# Reading a nanobody interface with an Asp23/Gls24 family protein

The target, an Asp23/Gls24 family envelope stress response protein from Mycolicibacterium: MADDSIQDGLADPGGRGELVVLDRVAQRLAVHAARLTGGVHPHSAGLDRLTGRELPRATVSIAGDRARVQVTIAVGWPQPAIGVAAAVQRNVAEALRTYAALTVDRVDVAIDAVVDPMPSDRTVR

The starting binder, a nanobody: QVQLQESGGGLEQPGGSLRLSCATSGVISSFLFLGWYRQAPGKQRELVATFVKGKGPLYADFVEGRFTISRDNAKNTVYLQMNGLRPEDTAVYYCHADLLDRRSGDIDDYWGQGTQVTVSS

Folding the sequences together gives this model.
């Protein structure tokens, strides 16, 4: 029953835009998988939205049915950064395999920020 | 233009349940991603759960099996069943969809206005 619906959805008009659309959908899926990972914190500063530097962000390179992924994340303090990065690797690879039918050769995760998700300290007034 | 409208928020006790609804003006099966974000006071918006077109859902790790996303294609509505509510689930919950613009290849994001969920003893 389940077929590769993301790739079926990519079978859209124009033929020539199909590779660009697949890359963009795979990139969104990788970003969503990173967002869903515990310890990953949304992060944007300054002009990041305009320059595409909001975190998490991803690039996906696809050749045939194979993908290589670079993901950049912010980690919420005091989460263990190495453990969060490993979980991102697993979740991104699983999402691309399951939902985009891609063989994932590599997921590289970079941690670009560590953020304090609490807006203020422990002062009680 | 796709319009999204949430409903079903409210006040609940820890351990309780709520069911959120999001009515869409678009054909629900055409969205690439359709699901829910939440934003607690003083925090940034975070993804809770989403359908991927033609596939089953993805859930944030913090859901821990407590929430279930579902959909009714005939009603163009997506749901979030929230069980085992905890105080940390208190947030405004937003319906979110994105749609591939087949002419440009761009992916357009659409957001609802949000529905408040409050969990307190």
């Amino acid at each position: 029953m389940a077929d590769d619906s993301i790739q079926d959805g990519l079978a859209d008009p124009g033929g020539r835009g199909e590779l660009v659309v697949l890359d963009r959908v795979a990139q969104r899926l990788a970003v969503h998988a990173a967002r869903l990972t515990g310890g990953v914190h949304p992060h944007s500063a300054g002009l990041d939205r305009l320059t595409g530097r909001e975190l998490p962000r991803a690039t996906v390179s696809i050749a045939g049915d194979r993908a290589r992924v670079q993901v950049t994340i912010a980690v919420g303090w005091p989460q263990p950064a190495i453990g969060v990065a490993a979980a991102v690797q697993r979740n991104v690879a699983e999402a691309l395999r399951t939902y985009a039918a891609l063989t994932v050769d590599r997921v590289d995760v970079a941690i670009d920020a560590v953020v304090d998700p609490m807006p203020s300290d422990r002062t009680v007034r | 233009q796709v319009q999204l409208q949430e409903s079903g928020g409210g006040l609940e006790q820890p351990g309780g349940s709520l069911r959120l609804s999001c009515a869409t003006s678009g054909v629900i099966s055409s969205f690439l991603f359709l699901g829910w974000y939440r934003q607690a006071p003083g925090k940034q918006r975070e993804l809770v759960a989403t359908f991927v077109k033609g596939k089953g859902p993805l859930y944030a790790d913090f859901v821990e099996g407590r929430f279930t996303i579902s959909r009714d294609n005939a009603k163009n509505t997506v749901y979030l069943q929230m069980n085992g509510l905890r105080p940390e689930d208190t947030a405004v919950y937003y319906c979110h969809a994105d749609l591939l613009d087949r002419r440009s290849g761009d992916i357009d994001d659409y957001w609802g206005q949000g529905t408040q969920v409050t969990v307190s003893s």

The site is mostly helical, mixing the target's positively charged Arg24, Arg28 and Arg35 with Val21, Val25, Leu29, His32, Leu36 and Tyr99, beside a loop carrying Gly38 and Pro42. Numbering is sequential along each chain. Every structure and outcome here is a computed prediction, untested by experiment.

Each mutant alters the incumbent, the best binder so far, and is compared with it.

## Mutant 1

Q: CDR1's Phe33 packs against target Arg28, Leu29 and His32. Does glutamate in its place improve predicted binding, or is it a liability?

A: It's a severe liability, leaving no trustworthy pose. A charge probably cannot replace the ring's broad nonpolar contact, even near an arginine.

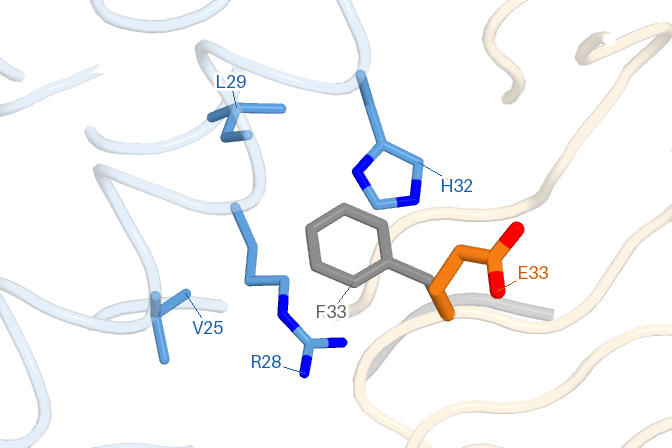
Glutamate in place of Phe33, overlaid on the incumbent's pose near target Arg28, Leu29 and His32 (old side chain gray, new orange, target blue). These views use one predicted model apiece and draw its polar contacts as dashes; the text goes by what most predictions agree on, which may be fewer bonds.

## Mutant 2

Q: CDR2's Leu58 rests on target Leu36 and Tyr99, and CDR3's Leu100 on Val21. Up, down or flat: predicted binding with isoleucine at 58 and tyrosine at 100?

A: Far down, with no reliable pose. Altered branching or added bulk could spoil the packing, but neither replacement is tested alone.

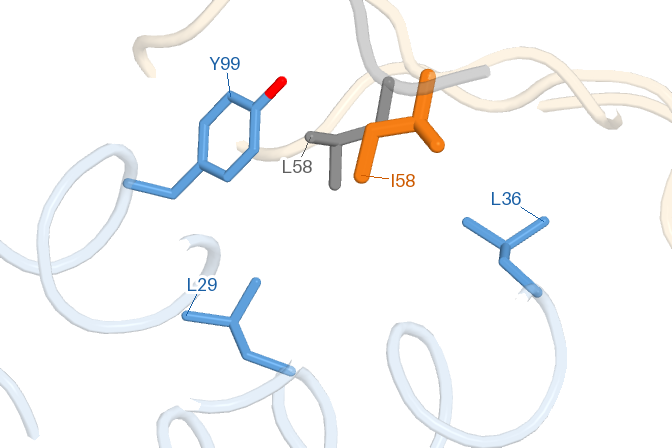
Isoleucine in place of Leu58, with target Leu29, Leu36 and Tyr99.

## Mutant 3

Q: CDR1's Leu32 contacts target Val25. Is predicted binding weaker or stronger with phenylalanine there?

A: Weaker. The ring still meets Val25, but the pose shifts and binder Ile107 loses its backbone hydrogen bond to target Arg28. The extra bulk may displace the binder.

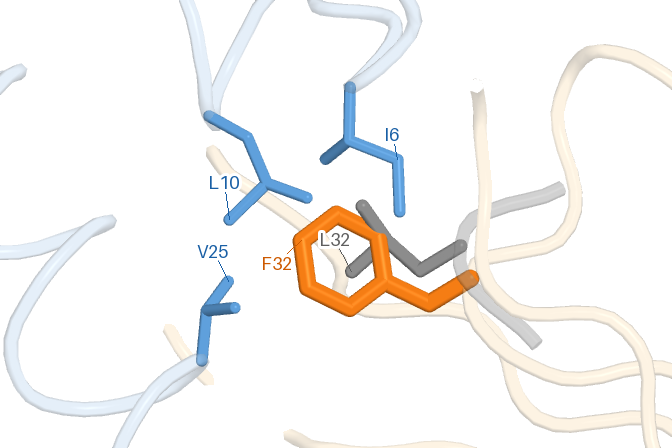
Phenylalanine in place of Leu32, with target Ile6, Leu10 and Val25.

## Mutant 4

Q: Phe33 covers target Arg28, Leu29 and His32, while CDR3's Asp109 forms a salt bridge with Arg28. What's the predicted verdict on glutamate at 33 plus asparagine at 109?

A: Strongly unfavorable, and the binder cannot be placed confidently. Glutamate alone does similar damage, so asparagine's effect is unclear.

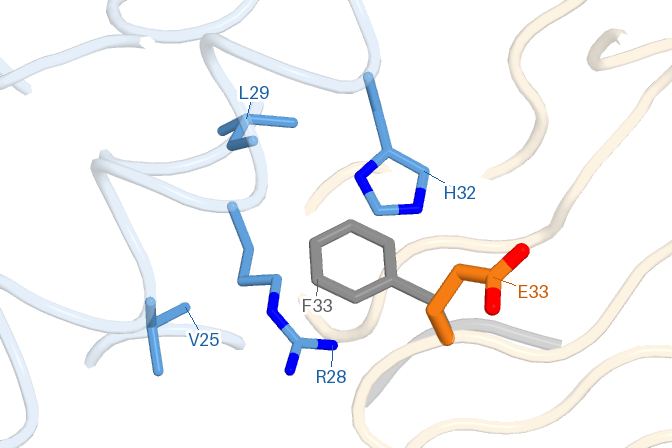
Glutamate in place of Phe33, overlaid on the incumbent's pose near target Arg28, Leu29 and His32.

## Mutant 5

Q: Leu100 touches target Val21, and CDR3's Asp106 pairs with Arg24. Do glutamate at 100 and asparagine at 106 help or hurt predicted binding?

A: Neither; they're about neutral. Glu100 grazes Arg24 and Asn106 makes no lasting contact. Binder Leu32 also leaves Val25, and Ile107 loses its hydrogen bond. These contacts may be dispensable in this pose.

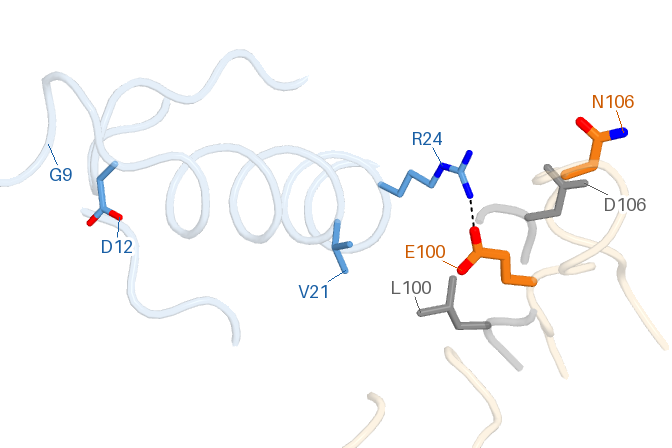
Glutamate in place of Leu100 and asparagine in place of Asp106, with target Val21 and Arg24.

## Mutant 6

Q: CDR2's Thr50 has no stable contact, while CDR3's Gly105 hydrogen-bonds through its backbone to target Arg24. Up, down or flat: modelled binding with glutamine at 50 and aspartate at 105?

A: Sharply down, without a dependable pose. The loop may need glycine's flexibility, or glutamine may crowd its neighbors.

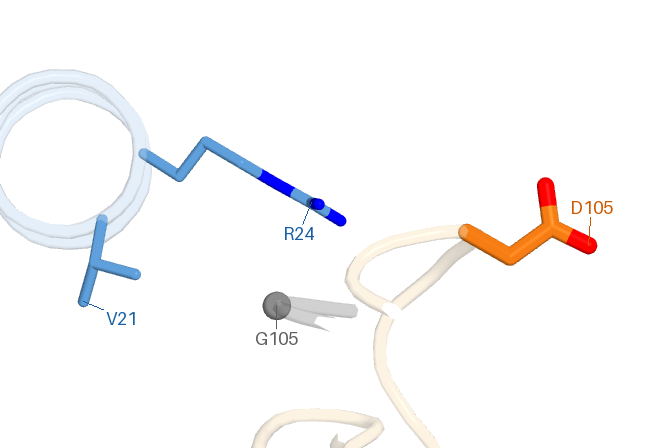
Aspartate in place of Gly105, overlaid on the incumbent's pose near target Val21 and Arg24.

## Mutant 7

Q: In CDR2, Lys55 lies against target Tyr99 and Tyr59 brushes Leu36. Is predicted binding weaker or stronger with tyrosine at 55 and phenylalanine at 59?

A: Weaker, and the pose is uncertain. Lysine's flexible chain may suit Tyr99 better than a ring, though the hydroxyl lost at 59 could also matter.

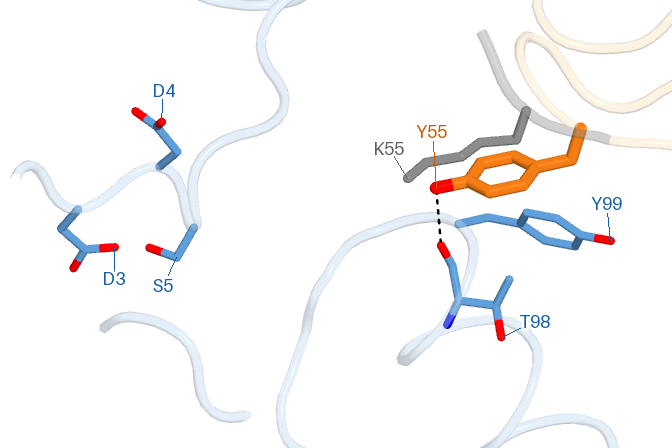
Tyrosine in place of Lys55, with target Asp4, Thr98 and Tyr99.

## Mutant 8

Q: CDR2's Val52 packs against target Tyr99. What's the predicted verdict on leucine there?

A: Indifferent: no real change. Leucine keeps that contact, apparently without adding useful packing, while binder Ile107 loses its backbone hydrogen bond.

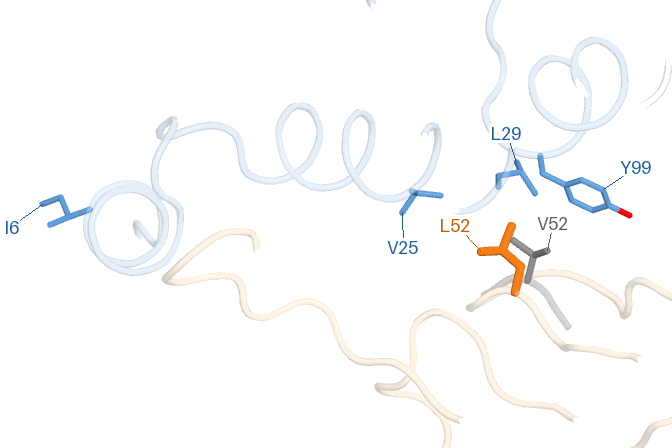
Leucine in place of Val52, with target Val25, Leu29 and Tyr99.

## Mutant 9

Q: CDR3's Ile107 lies across target Arg24, Val25 and Arg28, its backbone hydrogen-bonded to Arg28. Is glutamate there a predicted improvement or a liability?

A: An improvement, and this mutant becomes the incumbent. Glu107 has no consistent contact here, but the pose shifts: binder Leu32 gains target Arg28, Val52 gains Leu29, and Leu100 gains Arg24. Asp106 and Asp109 lose their salt bridges. The benefit may come from repacking, or from added negative charge near the arginines.

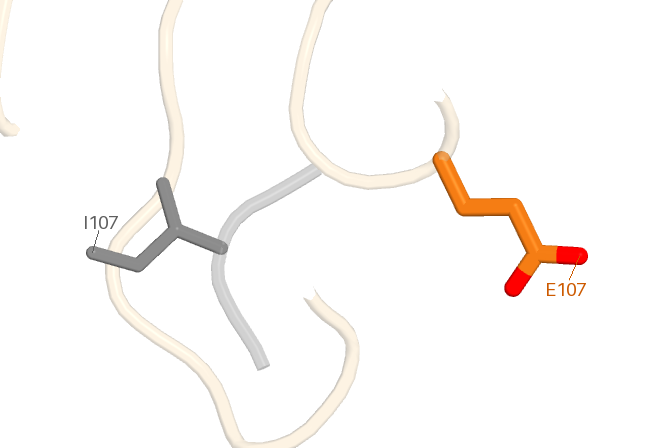
Glutamate in place of Ile107, with the old binder overlaid on the new pose and no target residue near enough to draw.

## Mutant 10

Q: Val52 now touches both target Leu29 and Tyr99. Up, down or flat: predicted binding with isoleucine there?

A: Far down. The pose shifts, and Ile52 keeps only Leu29. Binder Asp109 regains its salt bridge, but Pro57 loses a backbone hydrogen bond to target Tyr99, and Asp61 stops packing against Thr37 and Gly38. Since leucine is tolerated in the earlier pose, shape or the new setting probably matters more than size alone.

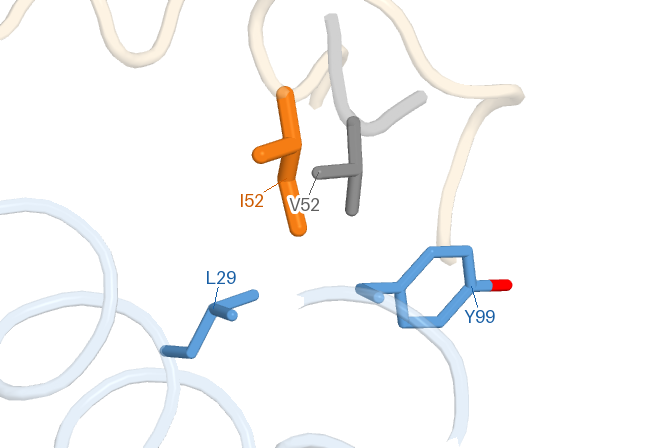
Isoleucine in place of Val52, with target Leu29 and Tyr99.

## Mutant 11

Q: The backbone of CDR2's Pro57 hydrogen-bonds to target Tyr99. Is predicted binding weaker or stronger with tyrosine in place of Pro57?

A: Much weaker. The binder adopts a different pose, with no persistent contact from Tyr57. Proline's rigidity probably positions the backbone for that bond.

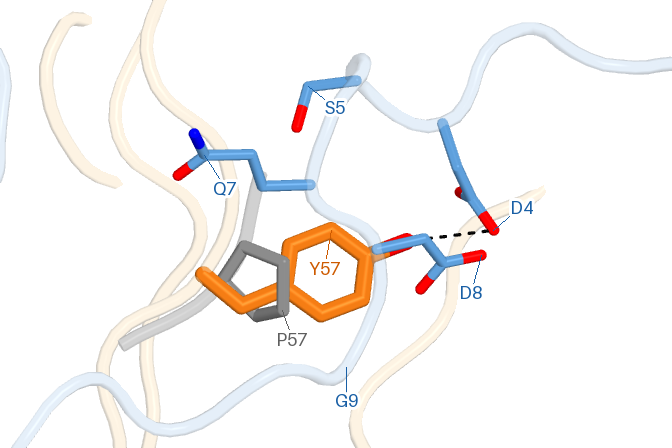
Tyrosine in place of Pro57, with the old binder overlaid on the new pose near target Asp4, Gln7 and Asp8.

## Mutant 12

Q: Phe33 sits on target Arg28, Leu29 and His32, and Tyr59 skims Leu36. What's the predicted verdict on tyrosine at 33 with phenylalanine at 59?

A: Strongly unfavorable, with no credible pose. Position 33 may reject polar groups, as glutamate suggests. However, Phe59 also appears in the weaker mutant 7, so either replacement could be responsible.

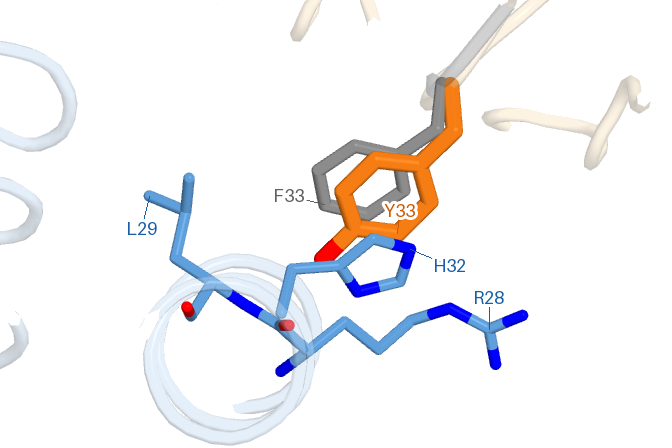
Tyrosine in place of Phe33, overlaid on the incumbent's pose near target Arg28, Leu29 and His32.

## Mutant 13

Q: CDR2's Lys53 has no regular contact, and CDR3's Ser104 grazes target Arg24. Do serine at 53 and threonine at 104 help or hurt predicted binding?

A: They help, and both enter the incumbent. Neither holds a target contact, but the pose shifts and binder Gly105 regains its backbone hydrogen bond to Arg24. The effect seems indirect, perhaps through loop shape or reduced positive charge.

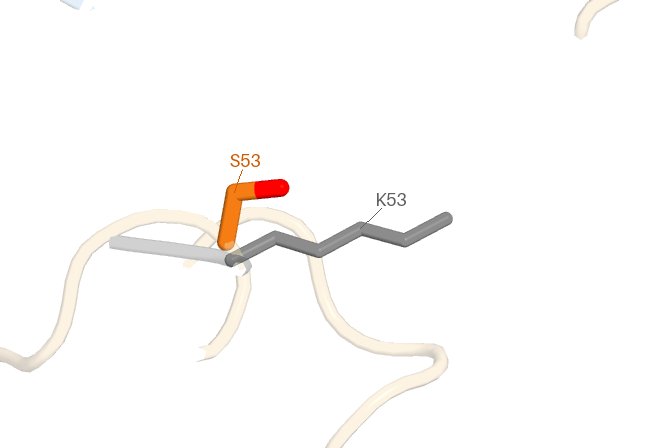
Serine in place of Lys53, with no target residue near enough to draw.

## Mutant 14

Q: Tyr59 lightly touches target Leu36, and Leu100 now packs against Arg24. Up, down or flat: predicted binding with arginine at 59 and serine at 100?

A: Down. Arg59 only skims Leu36, and Ser100 grazes Arg28. Binder Gly105 switches its hydrogen bond from Arg24 to Arg28, and Glu107 loses the salt bridge it makes with Arg28 in the incumbent. CDR3's rearrangement may be costly, but neither replacement can be singled out.

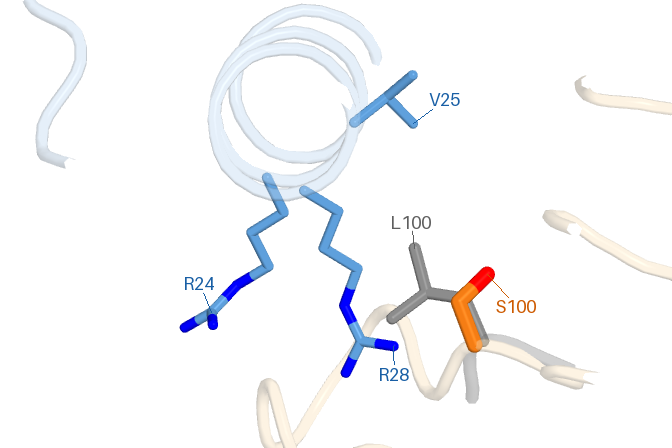
Serine in place of Leu100, with target Arg24, Val25 and Arg28.

## Mutant 15

Q: CDR1's Phe31 has no stable contact. CDR3's Asp98, originally paired with target Arg28, now only brushes it and His32. Is predicted binding weaker or stronger with leucine at 31 and glutamate at 98?

A: Stronger, and both are kept. Glu98 forms a salt bridge with Arg28, and binder Leu100 gains Val25. Glutamate's longer reach is a plausible reason, although Leu31, itself without a steady contact, may contribute.

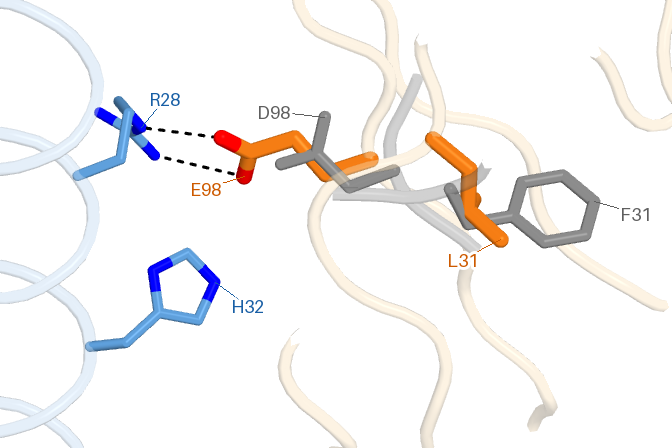
Glutamate in place of Asp98 and leucine in place of Phe31, with target Arg28 and His32.

## What the target wants

The best design overall is mutant 15: QVQLQESGGGLEQPGGSLRLSCATSGVISSLLFLGWYRQAPGKQRELVATFVSGKGPLYADFVEGRFTISRDNAKNTVYLQMNGLRPEDTAVYYCHAELLDRRTGDEDDYWGQGTQVTVSS

It carries Leu31, Ser53, Glu98, Thr104 and Glu107, has a confidently modelled interface, and is predicted to bind far better than the start.

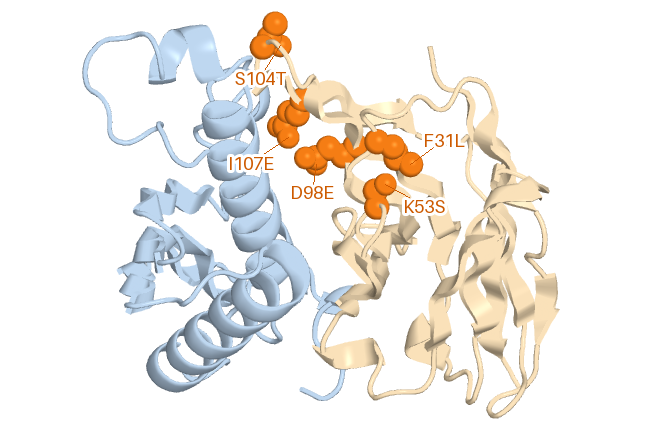
The final complex, target pale blue and binder pale orange, with side chains changed from the start as orange spheres.

The predictions favor a nonpolar center: binder Phe33 on target Arg28, Leu29 and His32, Val52 between Leu29 and Tyr99, and Leu58 on Leu36 and Tyr99. Binder Lys55 and the backbone of Pro57 also hold Tyr99.

Around the arginines, they favor long acidic side chains. In the final model, binder Glu98 pairs with target Arg28, and Glu107 with both Arg24 and Arg28. Leu100 adds packing, and Gly105 a backbone hydrogen bond.

The framework contributes too, though these positions go unvaried: binder Tyr37 hydrogen-bonds to target Arg35, Leu47 packs against His32, Arg35 and Leu36, and Asp61 holds the stretch from Leu36 to Gly38.

The predictions argue against glutamate at binder position 33, phenylalanine at 32, isoleucine at 52 and tyrosine at 57. Replacements at 55, 58, 59 and 105 also call for caution, though they are tested only in pairs.